The target is a Pseudovibrio phage tail assembly chaperone protein (E, or 41 or 14), possibly a single domain of it: MSEKNKSVTLDLEFPISHDGREIKSLSFRRMKAKDSYVAEGEENELKAGFLLFASLAGVSIEVIEELDVSDLERIGEVIKPLLGKSGQKLTERKPARKKKRTSGAT

The starting design is a 78-residue minibinder: MKEIEELLKKLSEEEREELFIDMRAIRHYFFAQFGIRYLRQKEEGGNAKFDEEEFKRMMEELYELEKELILDILEENN

Modelled complex:
Amino acid sequence: MSEKNKSVTLDLEFPISHDGREIKSLSFRRMKAKDSYVAEGEENELKAGFLLFASLAGVSIEVIEELDVSDLERIGEVIKPLLGKSGQKLTERKPARKKKRTSGAT
Amino acid sequence: MKEIEELLKKLSEEEREELFIDMRAIRHYFFAQFGIRYLRQKEEGGNAKFDEEEFKRMMEELYELEKELILDILEENN
């Protein structure tokens, strides 16, 4: 399976219904340059991120918008290594222990 | 911010394009993750609030990540 790094499949914890069909999983491919432009001109940052998710999964944004929030969180975890060099850096980095402190009150 | 602007000047046009493609995607990712956490709080308790400290940490992480990526590009092409 020399192509296993090209896509990651997420089995949805909460399947959804879209256009009369049940969706139980989404498969995300590695980011291409075109994916960085899918949200061009979009001012809503959450929607911009949903457009990115939809592009990688090959689905309409309405599918992403219908997902349970728990599954949206899980998408973030599984696609991180697919997001180019910066995504790979995040995947390889541990949560900050570099004296980076939250600056102030909680 | 001014540090990144000076570093950007050291990149070729092609290198800046590669950087911008990468950083646009990761920025959308980070802001989406922040927004999703907000939605999660709302779903669980209906009492979601904007977490200014988390947002600040996110912005600092984005800045550091961009700086690291630029430096890697410069080092790689040295």

The site is mostly helical. It includes nonpolar target residues such as M31, L46, F50, L52, F53, L83 and L90, alongside polar and charged ones such as E45, E73, K85, S86, K89 and R93. The binder meets it with its second and third helices.

All structures and binding effects here are computed and would need experiments to confirm them. Each mutant is compared with the parent sequence, meaning the best design so far.

## Mutant 1

Rate D22->Q, H28->L and A32->G together as positive, negative or null for affinity.

Prediction: Negative, most likely. Q22 keeps the hydrogen bonds to the backbone of target K85 and S86 but loses the aspartate's packing there and its further bond to S86. L28 adds target L52 to the histidine's contacts, while G32 only grazes target G49, where alanine rested. The loss cannot be assigned to one mutation.

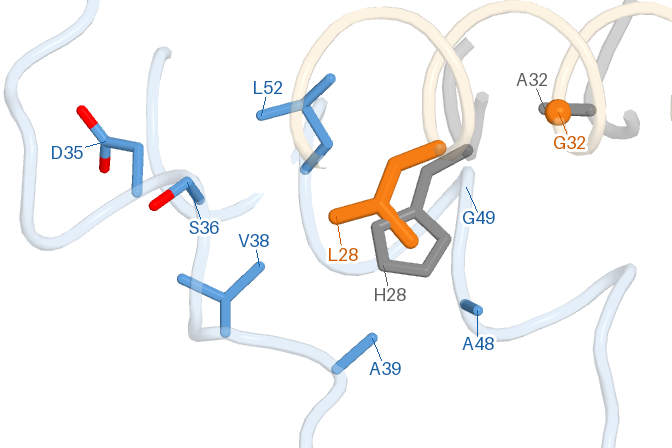
H28->L and A32->G near target A39, A48, G49 and L52, with old side chains gray, new ones orange and target residues blue. Throughout, dashed lines are the polar contacts of just the one model drawn; the text goes by what most predictions agree on, which may be fewer bonds.

## Mutant 2

Say whether combining I21->K, F30->L and E61->A raises binding.

Prediction: It doesn't; it lowers it. Binder I21 sits against target A33 and S36, and binder F30 against target L90. Lysine and the smaller leucine hardly reach those partners, and A61 loses a faint contact with target L90. Thinner nonpolar packing is a plausible cause.

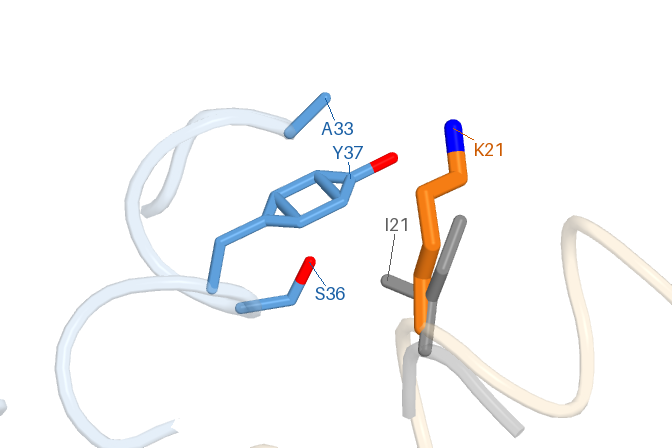
I21->K beside target A33, S36 and Y37.

## Mutant 3

Is H28->N with E68->P expected to be affinity-enhancing or affinity-reducing?

Prediction: Expected to be strongly reducing. No reliable complex emerges, so the explanation rests on the old contacts. Asparagine is small and polar for a position facing target A39 and A48. Proline removes the salt bridge to target R93 and may distort the binder's third helix.

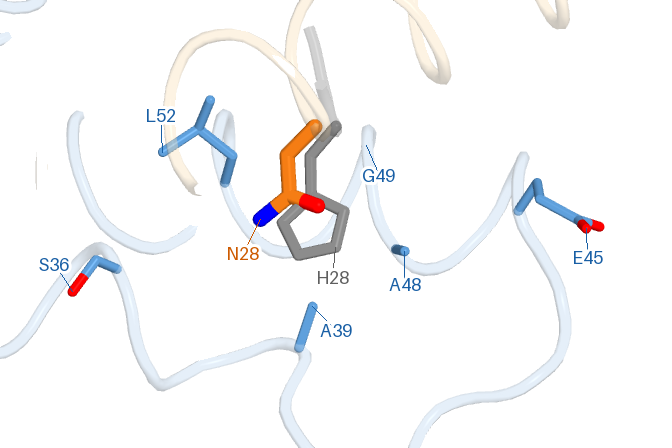
H28->N near target A39, A48 and L52.

## Mutant 4

Would swapping the parent sequence for the D22->L, A32->L, E43->H mutant improve our hit?

Prediction: No, a large setback, with no dependable binding arrangement. Leucine's side chain cannot make the hydrogen bonds of binder D22 to target K85 and S86, and L32 may be too bulky opposite target G49. Removing binder E43's negative charge near target D68 does not rescue the combination.

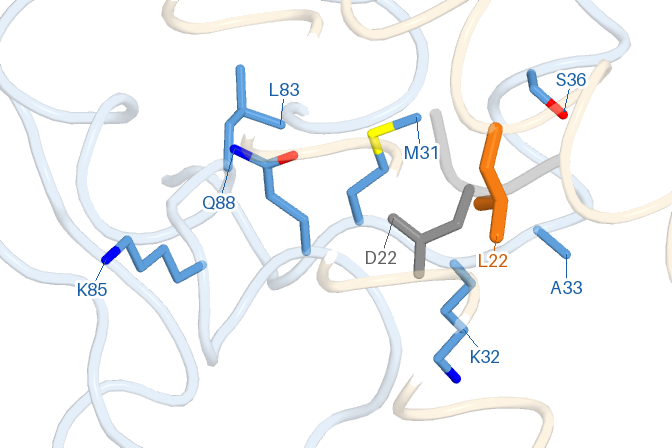
D22->L near target L83, K85 and Q88.

## Mutant 5

Rate D22->T plus L39->V as positive, negative or null for affinity.

Prediction: Strongly negative, most likely, and the binder's placement becomes uncertain. Threonine may be too short to bond with target K85 and S86, and valine may fall short of target L46, which binder L39 touches. Both are also beta-branched, which helices tend to disfavor.

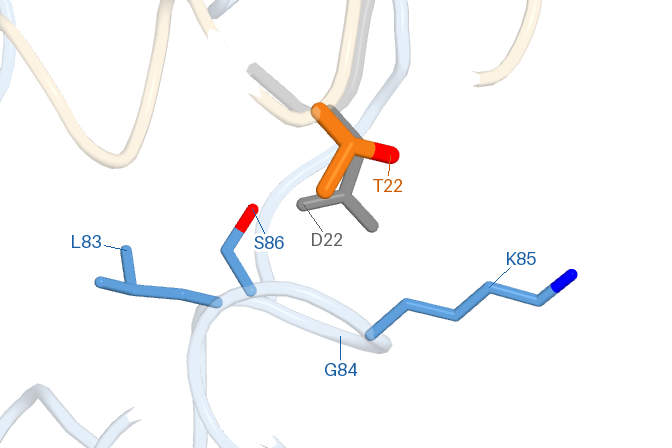
D22->T beside target L83, G84, K85 and S86.

## Mutant 6

Say whether D22->Q, I26->L and H28->L together raise binding.

Prediction: They do. Q22 bonds to the backbone of target K85 and S86, with further hydrogen bonding to S86. L26 keeps target S86 and L90 but leaves L83, and L28 trades target A39 for the more hydrophobic L52. Binder A32 gains target F50 and F53, and binder Y38 replaces L39 against target L46, though the salt bridge from binder E68 to target R93 goes.

Mutant 1 shares Q22 and L28, so the difference lies in adding L26, keeping A32, or both. All three mutations enter the parent sequence.

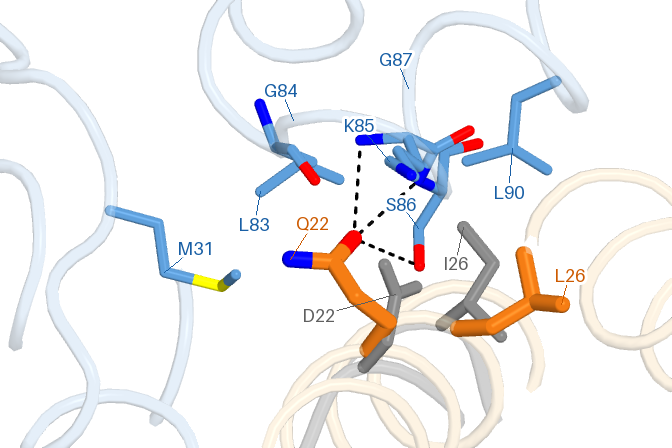
D22->Q and I26->L near target L83, K85, S86 and L90.

## Mutant 7

Is the combination of Q22->D, M23->N and Y29->W expected to enhance or reduce affinity?

Prediction: Expected to reduce it. D22 retains only its own backbone's hydrogen bond to target S86. N23 stays as marginal as methionine, and W29 reproduces the tyrosine's contacts with target G76, I79, K80, L83 and L90. Binder I36 also leaves target F53. The lost bonds suggest that glutamine's longer reach suits position 22 in this setting.

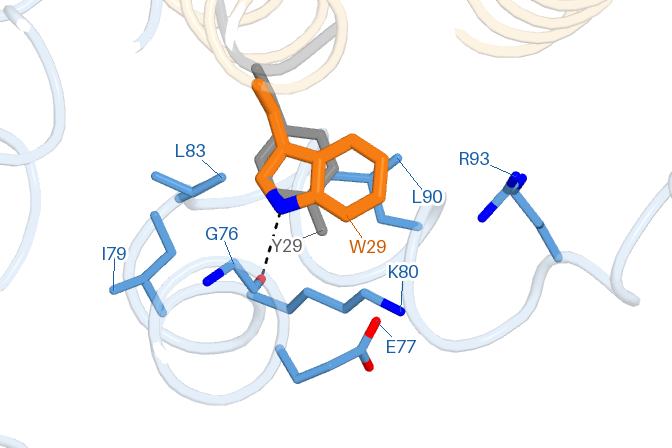
Y29->W among target G76, I79, K80, L83 and L90.

## Mutant 8

Would adopting F31->G, F34->L and E61->I improve our hit?

Prediction: Yes, an improvement. G31 gives up the ring's packing on target E45, while L34 keeps target L46. I61 still lies against target R93, whose salt bridge passes from binder position 61 to E64. Binder L65 and L69 gain target L90 and S86, respectively. Less bulk near target E45 and L46 may let the helices settle better. All three mutations carry forward.

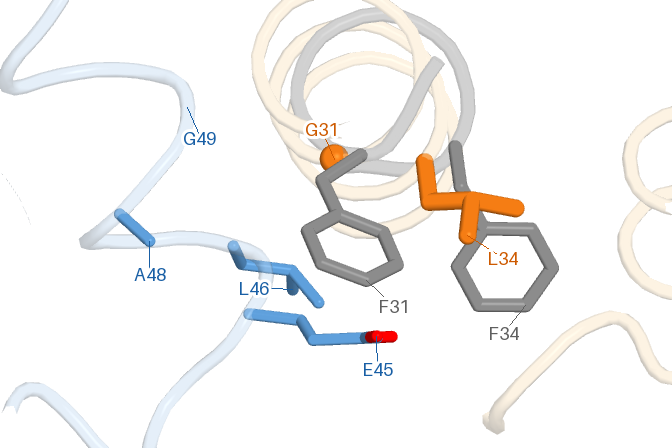
F31->G and F34->L facing target E45, L46 and G49.

## Mutant 9

Rate A25->W with Y29->D as positive, negative or null for affinity.

Prediction: Strongly negative, most likely. W25 extends beyond target M31 to S36 and L83, but D29 keeps only L83 of the tyrosine's broad patch and loses the hydrogen bond to target G76. The bridge from binder E64 to target R93 also breaks. Putting a charge into a largely nonpolar patch is probably costly, and tryptophan may add crowding.

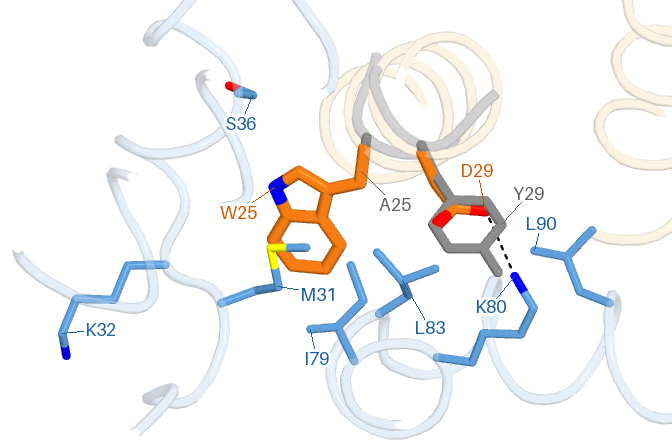
Y29->D and A25->W near target M31, I79, K80 and L83.

## Mutant 10

Say whether A32->G plus L65->I raises binding.

Prediction: It does. G32 only brushes target G49, F50 and F53, while I65 holds target K89 and L90 and touches S86 in place of R93. Binder Q22 gains target G84 and a hydrogen bond to the L83 backbone, and binder F55 reaches target E45. These gains may outweigh the lost contacts of binder I36 with target F50 and binder E76 with target K85.

Both mutations are kept. A32->G also appears in mutant 1, so its value may depend on its neighbors.

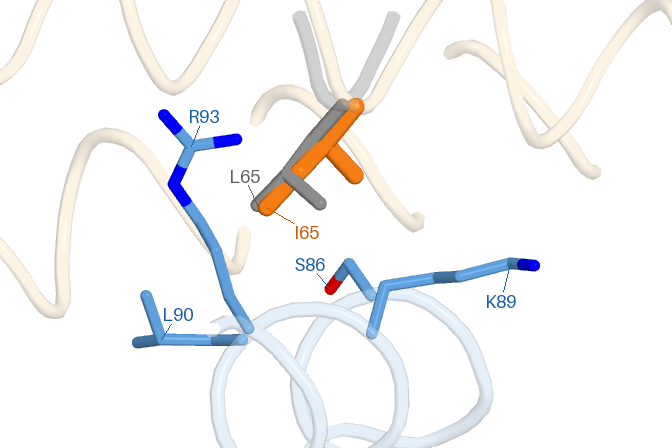
L65->I beside target S86, K89, L90 and R93.

## Mutant 11

Are Q33->L, Y38->V and L74->I jointly expected to be affinity-enhancing or affinity-reducing?

Prediction: Expected to be sharply reducing, with no trustworthy complex. In the parent sequence, Q33 only skims target G76 and L74 has no steady partner. Y38 rests on target L46, so shrinking it to valine is the most direct threat to the interface.

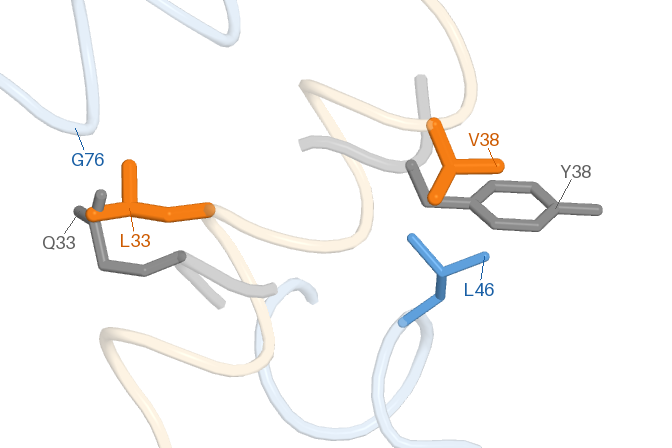
Q33->L and Y38->V near target G76 and L46.

## Mutant 12

Would replacing the parent sequence with the A25->G, Q33->L, F55->Y mutant improve our hit?

Prediction: Yes, an improvement. G25 loosens the contact with target M31, L33 lightly touches target F53 and G76, and Y55 stays on target E45. Binder Q22 and L26 lose packing on target S86 and L90, respectively. The contacts do not explain the gain. All three mutations join the parent sequence.

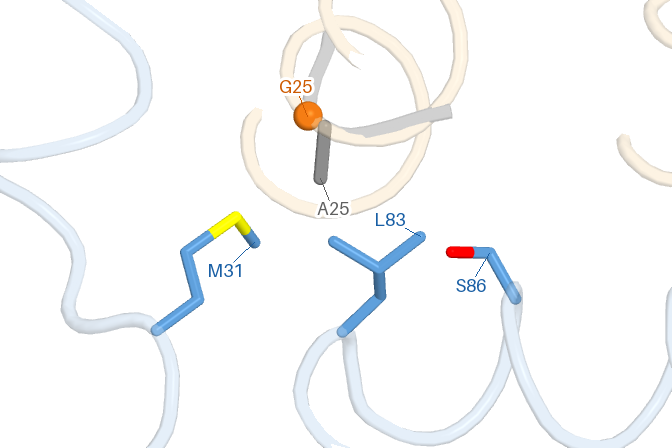
A25->G near target M31, L83 and S86.

## Mutant 13

Rate S12->T, L74->I and E76->A together as positive, negative or null for affinity.

Prediction: Null, most likely. Binder positions 12 and 74 have no steady target contact before or after, and E76 only grazes target K85. Binder Q22 slips from target L83 and G84 at no clear cost. The parent sequence stays. With L74->I tolerated here and Q33->L in mutant 12, suspicion for mutant 11 falls on Y38->V.

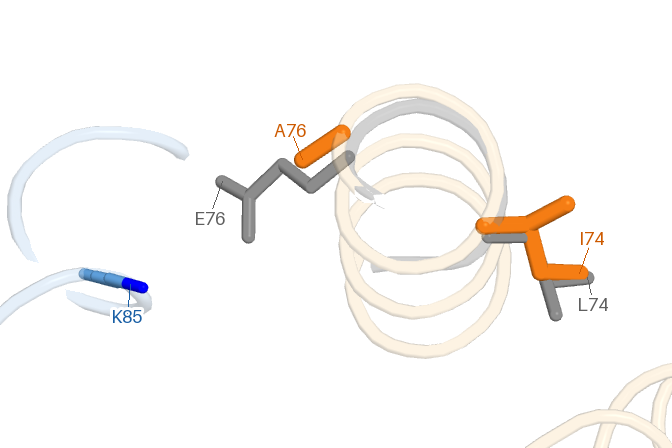
E76->A and L74->I, with target K85.

## Mutant 14

Say whether L28->E, G31->L and I65->Y in combination raise binding.

Prediction: They don't; they lower it greatly. E28 brings a charge against target A39 and L52 and leaves A48. L31 restores bulk against target E45, and Y65 loses target S86. Binder Q22 drops hydrogen bonds to target L83 and S86, although binder L26 and I36 regain some packing. A poorly solvated charge and added bulk may both contribute.

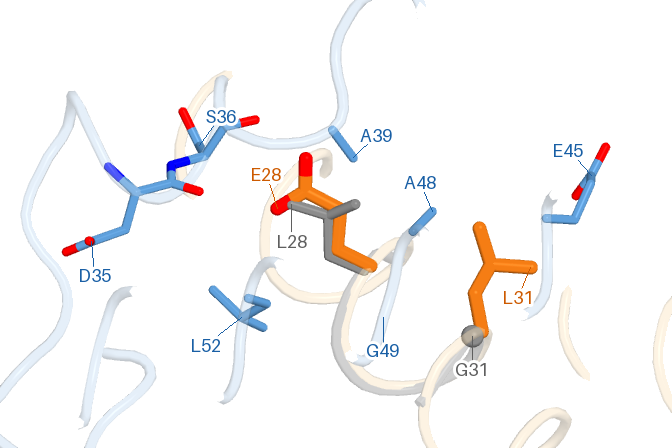
L28->E and G31->L near target S36, A39, E45 and L52.

## Mutant 15

Is R40->K with D72->N expected to be affinity-enhancing or affinity-reducing?

Prediction: Expected to be reducing. K40 keeps the salt bridge to target E73 but misses the hydrogen bond to S70, which arginine's broader head group also supplies. Neutral N72 cannot form the salt bridge to target K89. Binder Q22 loses bonds to target L83 and S86 too, so these conservative-looking swaps probably cost polar contacts across the site.

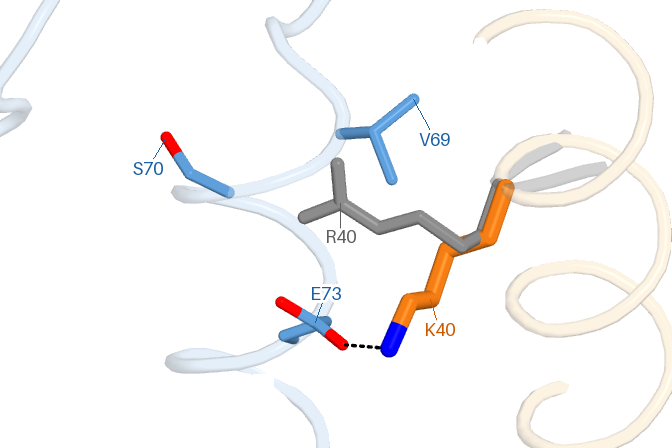
R40->K beside target V69, S70 and E73.

## Mutant 16

Would taking A48->P and D51->T into the binder improve our hit?

Prediction: No, a large setback. Both positions lie in a binder loop and lack steady target contacts before or after. Yet binder R27 loses its salt bridge to target E45 and binder Q22 its bond to target L83, while binder I36 gains target F50. An altered loop may shift the helices, though the contacts leave the size of the drop unexplained.

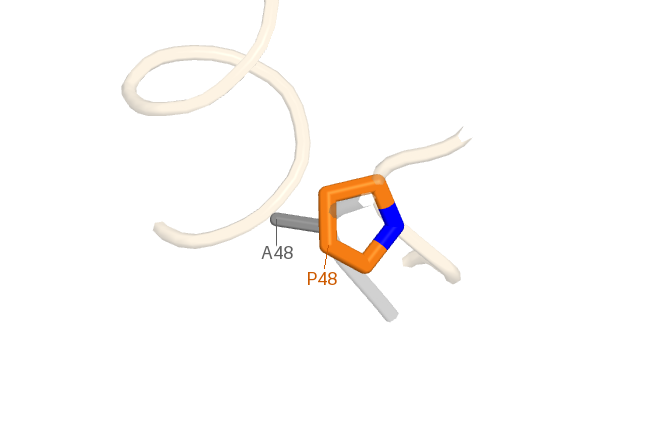
A48->P in the binder, with no target residue close enough to draw.

## What the target wants

The best design is mutant 12, which combines the mutations of mutants 6, 8, 10 and 12. It is predicted to bind far better than the start, with a confidently modelled interface: MKEIEELLKKLSEEEREELFIQMRGLRLYFGGLLGIRYLRQKEEGGNAKFDEEEYKRMMEILYEIEKELILDILEENN

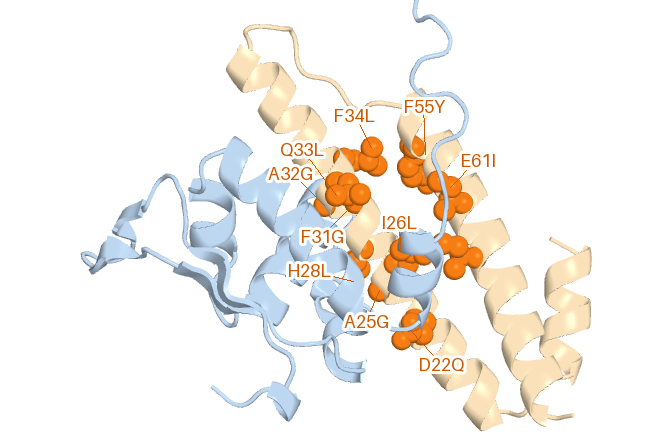
The final complex, with the target pale blue, the binder pale orange and side chains that differ from the start as orange spheres.

Because every mutant changes several residues, preferences at single positions are inferences. The predictions favor glutamine at binder position 22, hydrogen bonding along target L83 to S86, and an aromatic residue at 29 over target G76, I79, K80, L83 and L90. They favor nonpolar packing around these: binder I21 on target A33, L28 on target A48 and L52, F30 and I65 on target L90, and L34 and Y38 on target L46. Small residues suit binder positions 25, 31 and 32, all glycine in the best design.

Among charged pairs, the predictions favor keeping binder R27 with target E45, binder R40 with target E73, and binder D72 with target K89. They disfavor acidic residues at binder positions 28 and 29, large side chains at 25, 31 and 32, valine at 38 or 39, and proline at 48 or 68, even where the mutated residue does not itself touch the target.